# Redesigning a nanobody against bacteriohemerythrin

The surface this nanobody covered was a stretch of helices on a bacteriohemerythrin from Maridesulfovibrio. It offered leucines, isoleucines, a valine and a tyrosine, bordered by charged and polar side chains.

Target sequence: MYRIKWNDKYSTGNVEIDKQHMQLFEIFNEYLAEKKKRSSLKYLILSIDLLGYCQEHFKTEEQLMLSANYPFFEEHKSEHANIYAAVENLVNKVYNGDSIDDVAADEFLFSWVEQHIVKKDCDVIEWINNGRI

Starting nanobody: QVKLQESGGGLVQPGGSLRLSCASSVPINENTVAGWYRQAPGKQRELVAGIAHNGETDYADSVKGRFTISRDDAKNTVFLQMNSLTTEDTAVYYCNAFDFRTRDNPRYWGQGTQVTVSS

The predicted pose of the binder on its target:
Amino acid sequence: MYRIKWNDKYSTGNVEIDKQHMQLFEIFNEYLAEKKKRSSLKYLILSIDLLGYCQEHFKTEEQLMLSANYPFFEEHKSEHANIYAAVENLVNKVYNGDSIDDVAADEFLFSWVEQHIVKKDCDVIEWINNGRI
Amino acid sequence: QVKLQESGGGLVQPGGSLRLSCASSVPINENTVAGWYRQAPGKQRELVAGIAHNGETDYADSVKGRFTISRDDAKNTVFLQMNSLTTEDTAVYYCNAFDFRTRDNPRYWGQGTQVTVSS
Repeated sequence: MYRIKWNDKYSTGNVEIDKQHMQLFEIFNEYLAEKKKRSSLKYLILSIDLLGYCQEHFKTEEQLMLSANYPFFEEHKSEHANIYAAVENLVNKVYNGDSIDDVAADEFLFSWVEQHIVKKDCDVIEWINNGRI
Repeated sequence: QVKLQESGGGLVQPGGSLRLSCASSVPINENTVAGWYRQAPGKQRELVAGIAHNGETDYADSVKGRFTISRDDAKNTVFLQMNSLTTEDTAVYYCNAFDFRTRDNPRYWGQGTQVTVSS
């Protein structure tokens, strides 16, 4: 079963961003655990919490990028929009009572989120700290 | 802009009861999923109770049998009845609601309402 375990490779070096990423991993891991238990309501509520947390987290990152005039803001924001849409689709599936056997699709989505953190978010903080052009 | 306002917290002795209210500026209806959460000092915010669009409820194990979530759609309000309170229930309590029809949900965490259980 897929679970995201925090380690140093995920660290951006930014305390607030790293804390938010850790919280996101915890919500994802709780979602998958509740999905396996087949608890329909708690599973639905965790999917909604995940969506809301992604929105809040992406807003934080986007505000940071704007305040720093990050040159690849639009590309980064576009990936946020794509991830948000994928999580939104997950919430819709849960809300409509679609099959809970789709765990592999959920794990793929969260692998995508994990890769975003390791690659794209670290690039933002590295650029800010080094003043890259 | 969608806002939720929590109220009904306070100081209560162990074994006591409180009723929390969550007033919504958007309609609470058959498309709404709502939840009560709490955050104790130094801990992460946790789901305490949820109520689905179909009226189904669920609770954290630590509060089952003691807490009851309910909703009054005519008043746009979600309630949490808390009985048999213990010091472990001391926290700031927050509500959240999500409307699947409009996709307009309150994703903000306000001040919440403080519940303190102390002798």

None of these nanobodies was made or assayed, so every structure and outcome here is a prediction. Residues are numbered sequentially along each chain, not by an antibody scheme.

In the starting model, the binder's Val33, Phe98 and Phe100 gathered around target Ile48, while framework Leu47 lay against target Ile45 and Tyr37 hydrogen-bonded to target Asp49. Each mutant was built on the working design, the best so far, and compared with it.

## 1. Gly50Trp, Ala52Ile, His53Lys and Arg103Tyr

These substitutions were predicted to be strongly deleterious, and the mutant could not be placed reliably on the target. In the binder's CDR2, Gly50 and Ala52 had grazed target Leu41, and His53 had rested on target Tyr95. Arg103 in CDR3 had formed a salt bridge with target Glu88. Crowding near Leu41 was a plausible cause, though no substitution could be singled out.

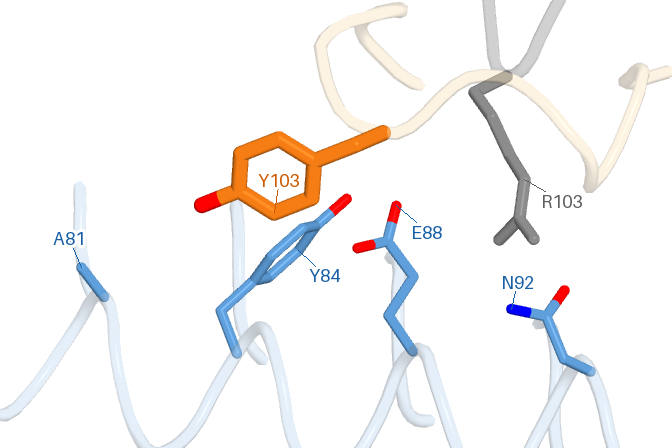
Arg103Tyr laid onto the earlier design's pose near target Tyr84, Glu88 and Asn92, with the old side chain gray, the new one orange and target residues blue. Dashes in these pictures mark polar contacts in a single prediction; the text goes by what most predictions agree on, which may be fewer bonds.

## 2. Phe100Tyr and Arg107His

This CDR3 pair ranked lower, with no dependable pose. Phe100 had nestled among target Leu44, Ile48, Val91 and Tyr95, and Arg107 had lain against target Gly52. A hydroxyl may have been unwelcome in such greasy surroundings, but the histidine could also have been responsible.

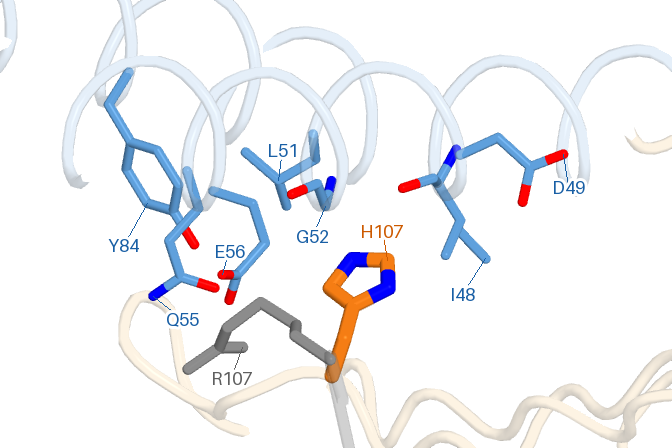
Arg107His with target Ile48, Asp49, Gly52 and their neighbors.

## 3. Asp58Ala and Asp104Gly

The mutant came out ahead in the prediction and became the working design. In CDR2, Ala58 gave up the aspartate's hydrogen bond to target Ser39 but still packed against target Leu41 and Lys42. In CDR3, Gly104 brushed target Tyr84 and Glu88, where Asp104 had made no lasting contact.

Binder Glu56 gained a hydrogen bond to the Leu41 backbone, Asp61 a salt bridge to Lys42, and Gln44 a contact with target Gln23, while Arg107 left Gly52. Removing negative charge beside a leucine, near a glutamate, or both may have helped.

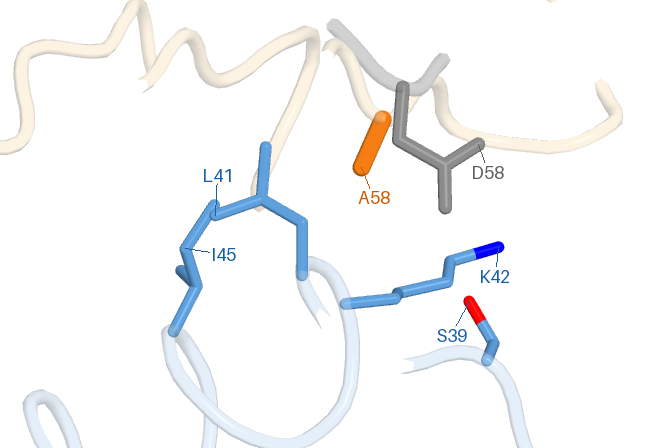
Asp58Ala with target Ser39, Leu41, Lys42 and Ile45.

## 4. Val33Tyr, Ala52Pro, Glu56Val and Asn105Asp

The prediction put this mutant far behind and yielded no trustworthy complex. Binder Val33 had packed against target Ile45, and Ala52 had skimmed target Leu41. Valine could not reproduce binder Glu56's hydrogen bonds to target Ser40 and Leu41, and Asp105 would have put an acid near target Glu88. Any of these changes might have contributed.

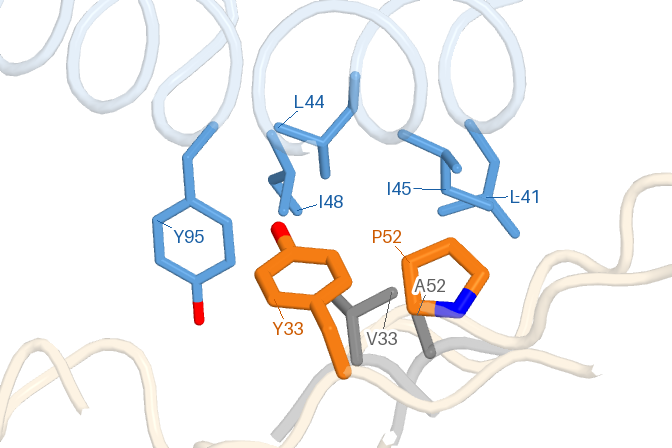
Val33Tyr and Ala52Pro laid onto the earlier design's pose beside target Leu41, Ile45 and Ile48.

## 5. Asn31Leu and Val33Ser

Together, these CDR1 substitutions were expected to hurt badly, and the pose became uncertain. Asn31 had only grazed target Tyr95, while Val33 had supplied hydrophobic contact with target Ile45. Serine would probably have covered that isoleucine poorly, although its effect could not be separated from the leucine's.

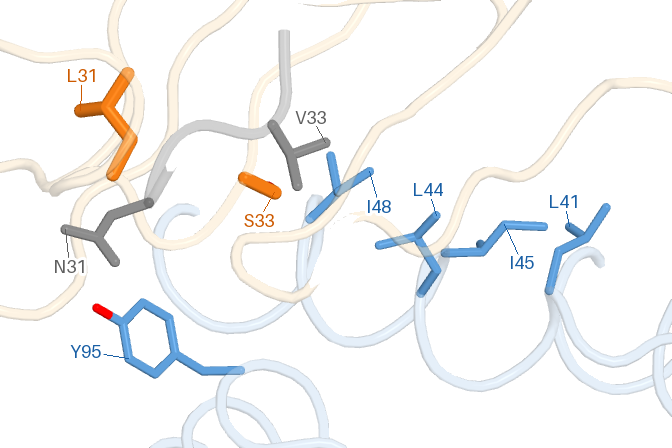
Val33Ser and Asn31Leu with target Ile45, Ile48 and Tyr95.

## 6. Thr57Ser, Phe98Leu, Phe100Ser and Asn105Ile

This combination ranked far lower and gave no reliable pose. Binder Thr57 and Asn105 had touched the target only lightly. The phenylalanines, however, had together covered target Leu44, Ile48, Leu51, Val91 and Tyr95, so losing both rings was the likeliest explanation.

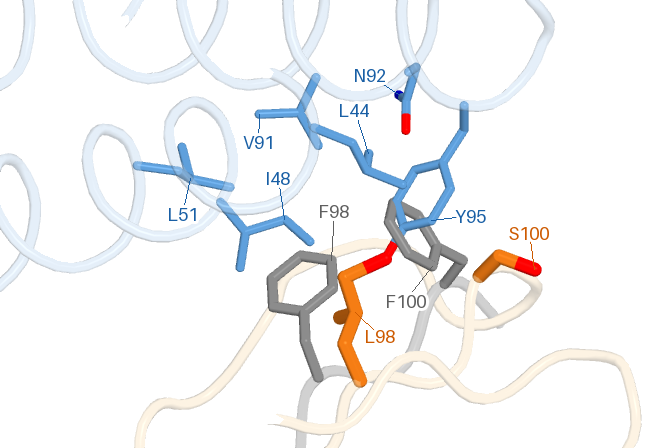
Phe100Ser and Phe98Leu with target Leu44, Ile48, Leu51, Val91 and Tyr95.

## 7. Thr32Ser and Phe98Tyr

The pair was predicted to be neutral and was not kept. Binder residue 32 made no stable contact in either form, and Tyr98 packed against target Ile48, Leu51 and Val91 as phenylalanine had. The salt bridge from binder Asp61 to target Lys42 disappeared, but position 98 apparently had room for a hydroxyl.

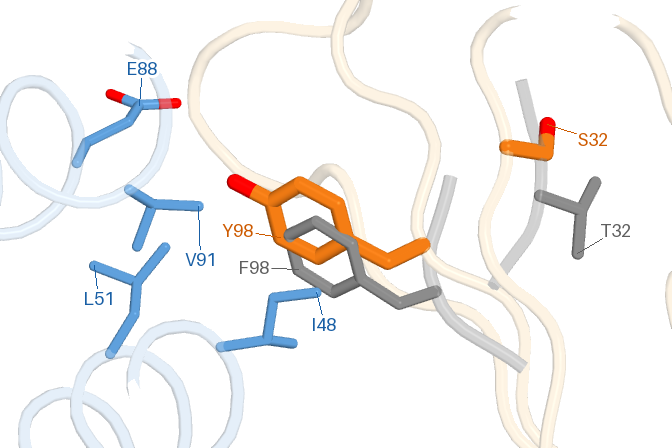
Phe98Tyr and Thr32Ser with target Ile48, Leu51, Glu88 and Val91.

## 8. Gly50Ile and Gly104Asn

Replacing these binder glycines was predicted to be very harmful, leaving no convincing pose. Gly50 had sat just within reach of target Leu41 and Ile45, and Gly104 near target Tyr84 and Glu88. Light contact need not mean spare room: a glycine may be what allows two surfaces to approach.

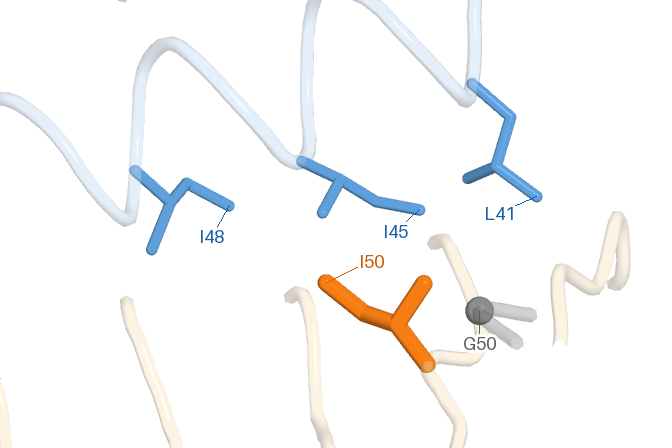
Gly50Ile with target Leu41, Ile45 and Ile48.

## 9. Tyr59His and Phe100Leu

This mutant ranked lower. Binder Tyr59's backbone had hydrogen-bonded to target Lys42, which His59 scarcely reached. Leu100 kept target Tyr95 but lost Leu44, Ile48 and Val91, suggesting that hydrophobicity could not replace the ring's reach. Binder Asn105 gained packing against target Glu88, evidently too little to compensate.

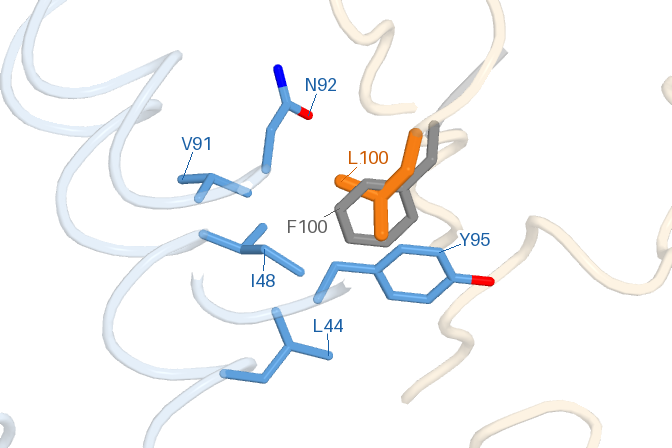
Phe100Leu with target Leu44, Ile48, Val91 and Tyr95.

## 10. Glu56Met and Phe100Lys

These substitutions came out far behind in the prediction, without a credible complex. Methionine lacked the carboxylate that binder Glu56 had offered to target Ser40 and the Leu41 backbone. Lysine would have brought a charge to the hydrophobic patch around target Ile48 and Val91. Either could have been costly.

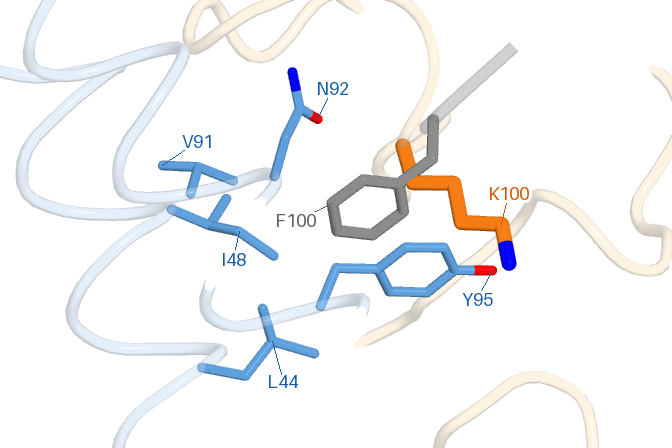
Phe100Lys laid onto the earlier design's pose near target Ile48, Val91 and Tyr95.

## 11. His53Gly and Arg101Ser

The changes were predicted to be beneficial, and both entered the working design. Neither binder position held a steady contact just before or after the change. Elsewhere, binder Asn31 gained a hydrogen bond to target Tyr95, while packing was lost between Val33 and target Ile45, Phe100 and target Leu44, and Arg107 and target Asp49. The contacts did not readily explain the gain; the loops may have settled differently.

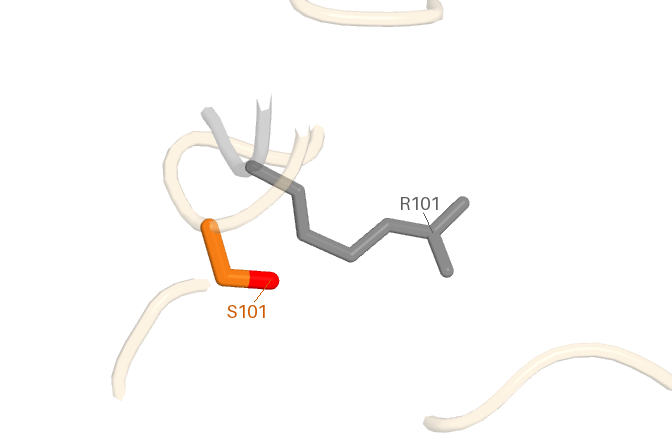
Arg101Ser, with no target residue close enough to be drawn.

## 12. Pro106Ser and Arg107Met

This CDR3 pair ranked about level with the working design, which stayed unchanged. Position 106 remained out of contact. Met107 gave up arginine's salt bridge to target Asp49, kept target Ile48 and added Gly52. Binder Arg45 gained a salt bridge to target Glu56 and Asn105 a hydrogen bond to target Glu88, while Ala52 slipped off target Leu41. Gains and losses appeared to cancel.

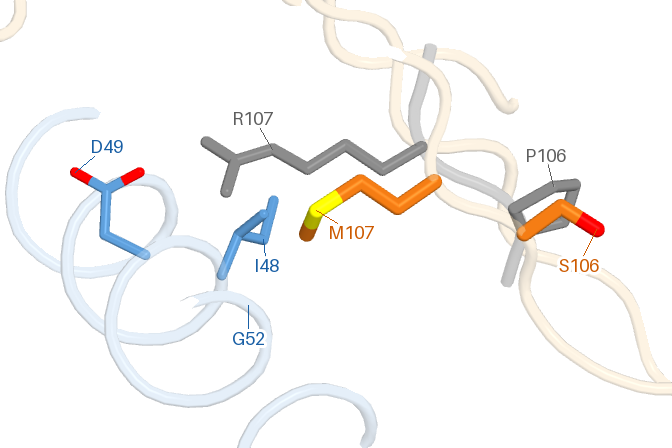
Arg107Met and Pro106Ser with target Ile48, Asp49 and Gly52.

## 13. Phe100His and Arg107His

The double histidine mutant ranked far lower. His100 hydrogen-bonded to target Tyr95 but let go of Ile48 and Val91. His107 exchanged the salt bridge to target Asp49 for a hydrogen bond to the Ile48 backbone and contact with Gly52. Binder Asn31 and Asn105 lost their hydrogen bonds to target Tyr95 and Asn92, and Ala52 left target Leu41. The new polar contacts seemed a poor trade.

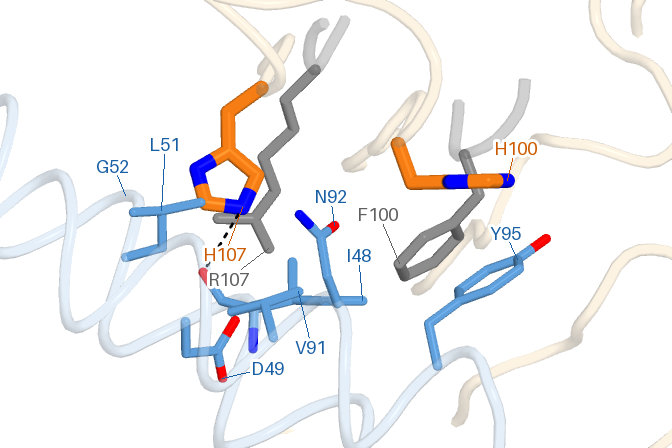
Arg107His and Phe100His with target Ile48, Asp49, Val91 and Tyr95.

## 14. Gly50Leu and Phe98Leu

The two leucines were predicted to be severely deleterious, and no pose could be trusted. Binder Leu50 would have added bulk beside target Leu41 and Ile45, while Leu98 removed the ring that had spanned target Ile48, Leu51 and Val91. Both positions had featured in earlier poorly ranked mutants, always alongside other changes, so the cause stayed ambiguous.

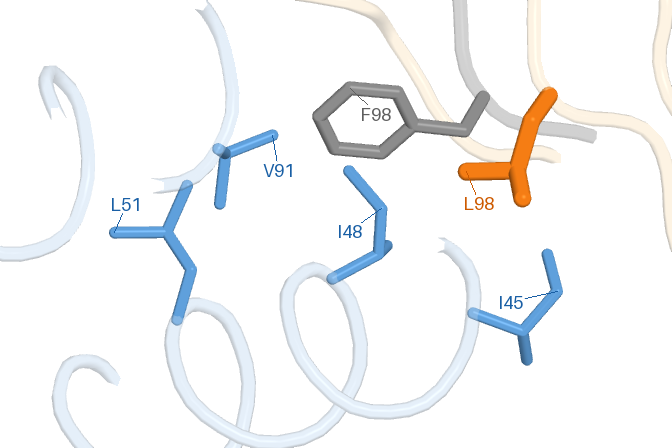
Phe98Leu with target Ile45, Ile48, Leu51 and Val91.

## 15. Phe100Trp and Gly104Asn

This pair was expected to hurt considerably. Trp100 kept target Val91 and Tyr95 and hydrogen-bonded to Asn92, but lost Ile48. Asn104 lacked glycine's glancing contact with target Glu88. Binder Phe98 also left target Leu51, and the hydrogen bonds from binder Asn31 to Tyr95 and binder Glu56 to the target Leu41 backbone vanished. The larger ring may have shifted the whole fit.

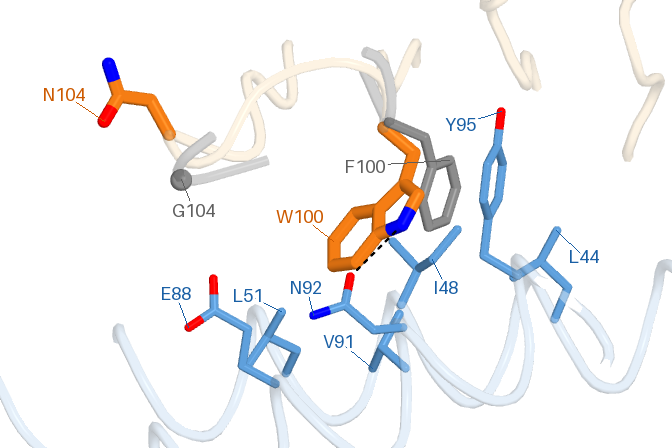
Phe100Trp and Gly104Asn with target Ile48, Glu88, Val91, Asn92 and Tyr95.

## 16. Phe100Tyr and Gly104Asp

The mutant came out behind in the prediction. Tyr100 held on to target Tyr95 but not Ile48 or Val91, and Asp104 made no persistent contact. Binder Arg107 gained a hydrogen bond to the Ile48 backbone, while Asn31 and Asn105 lost theirs to the target. A hydroxyl seemed to fit less well here than at position 98, though the restored aspartate may have shared the blame.

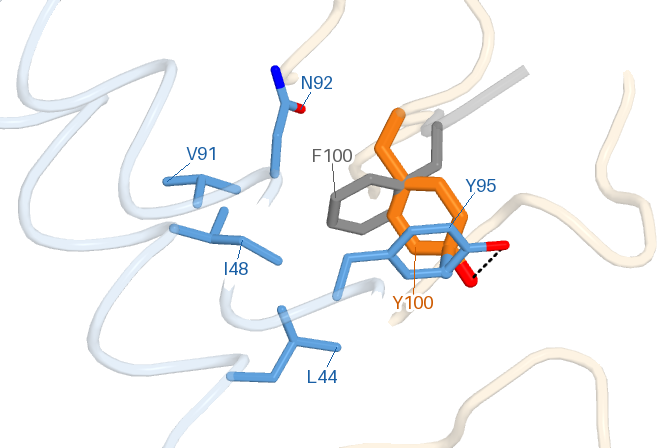
Phe100Tyr with target Ile48, Val91, Asn92 and Tyr95.

## 17. Asp99Thr, Arg103Ser, Pro106Ser and Arg107Met

These CDR3 substitutions ranked higher and were all carried forward. Positions 99, 103 and 106 had no stable target contact before or after. Met107 again packed against target Ile48 and Gly52 without the Asp49 salt bridge, and binder Asn105 gained a hydrogen bond to target Glu88. Since Pro106Ser and Arg107Met had been neutral together, Asp99Thr, Arg103Ser or both probably tipped the balance, perhaps through loop shape or charge.

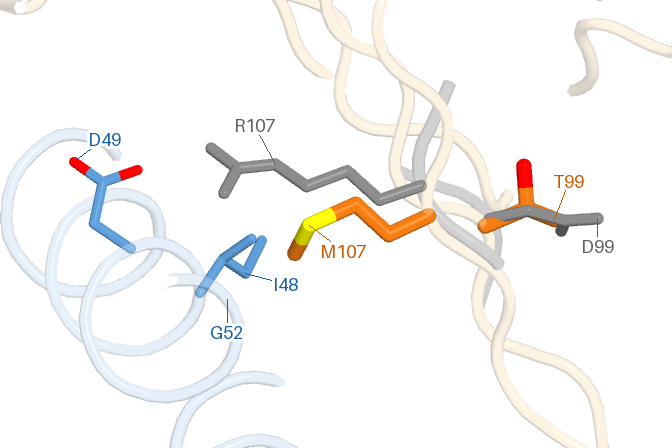
Arg107Met and Asp99Thr with target Ile48, Asp49 and Gly52.

## 18. Val33Leu and Phe100Lys

The prediction ranked this mutant far lower. Binder Leu33 reached target Leu41, Leu44 and Ile45 but left Ile48, and Lys100 retained only target Tyr95. Binder Phe98 gained Tyr95 and lost target Leu51, Ala52 lost Leu41, and Asn31 bonded to Tyr95 through a backbone hydrogen bond instead. With both substituted positions off Ile48, a poorly covered hydrophobic patch was a reasonable explanation.

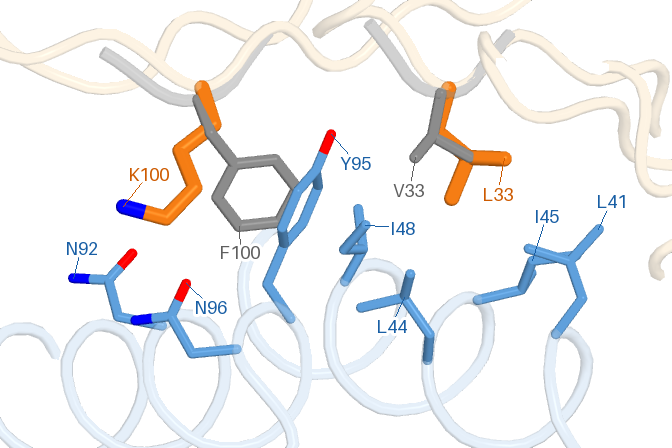
Phe100Lys and Val33Leu with target Leu41, Leu44, Ile45, Ile48 and Tyr95.

## What this target wants from a binder

The best design was mutant 17, which ranked far above the start and had a confidently predicted interface. It carried His53Gly, Asp58Ala, Asp99Thr, Arg101Ser, Arg103Ser, Asp104Gly, Pro106Ser and Arg107Met.

Final nanobody: QVKLQESGGGLVQPGGSLRLSCASSVPINENTVAGWYRQAPGKQRELVAGIAGNGETAYADSVKGRFTISRDDAKNTVFLQMNSLTTEDTAVYYCNAFTFSTSGNSMYWGQGTQVTVSS

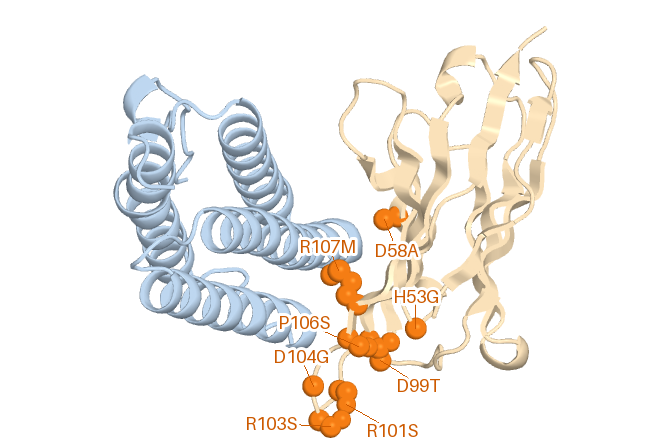
The whole final complex, with the target pale blue, the binder pale orange and side chains that differ from the start as orange spheres.

The predictions favored a hydrophobic cover over target Ile48 and nearby Leu51, Val91 and Tyr95, supplied by binder Val33, Phe98, Phe100 and Met107. Position 98 accepted either phenylalanine or tyrosine. Every mutant that replaced Phe100 ranked lower, and wherever a pose was available, the replacement had lost Ile48. Substitutions always came in groups, so these preferences remain inferences.

Near target Leu41 and Ile45, the favored designs had small binder residues, Gly50, Ala52 and Ala58, alongside Leu47. Polar partners lined the rim: binder Glu56 for target Ser40 and the Leu41 backbone, Asp61 and the Tyr59 backbone for target Lys42, Tyr37 for target Asp49, Arg45 for target Glu56, Asn31 for target Tyr95, and Asn105 for target Glu88 and Asn92.

The predictions argued against bulk at binder position 50, against giving up Gly104, and against trading hydrophobic packing at position 100 for a hydrogen bond or a charge. They favored keeping that core intact, with small, uncharged side chains in place of loop residues that had no steady partner.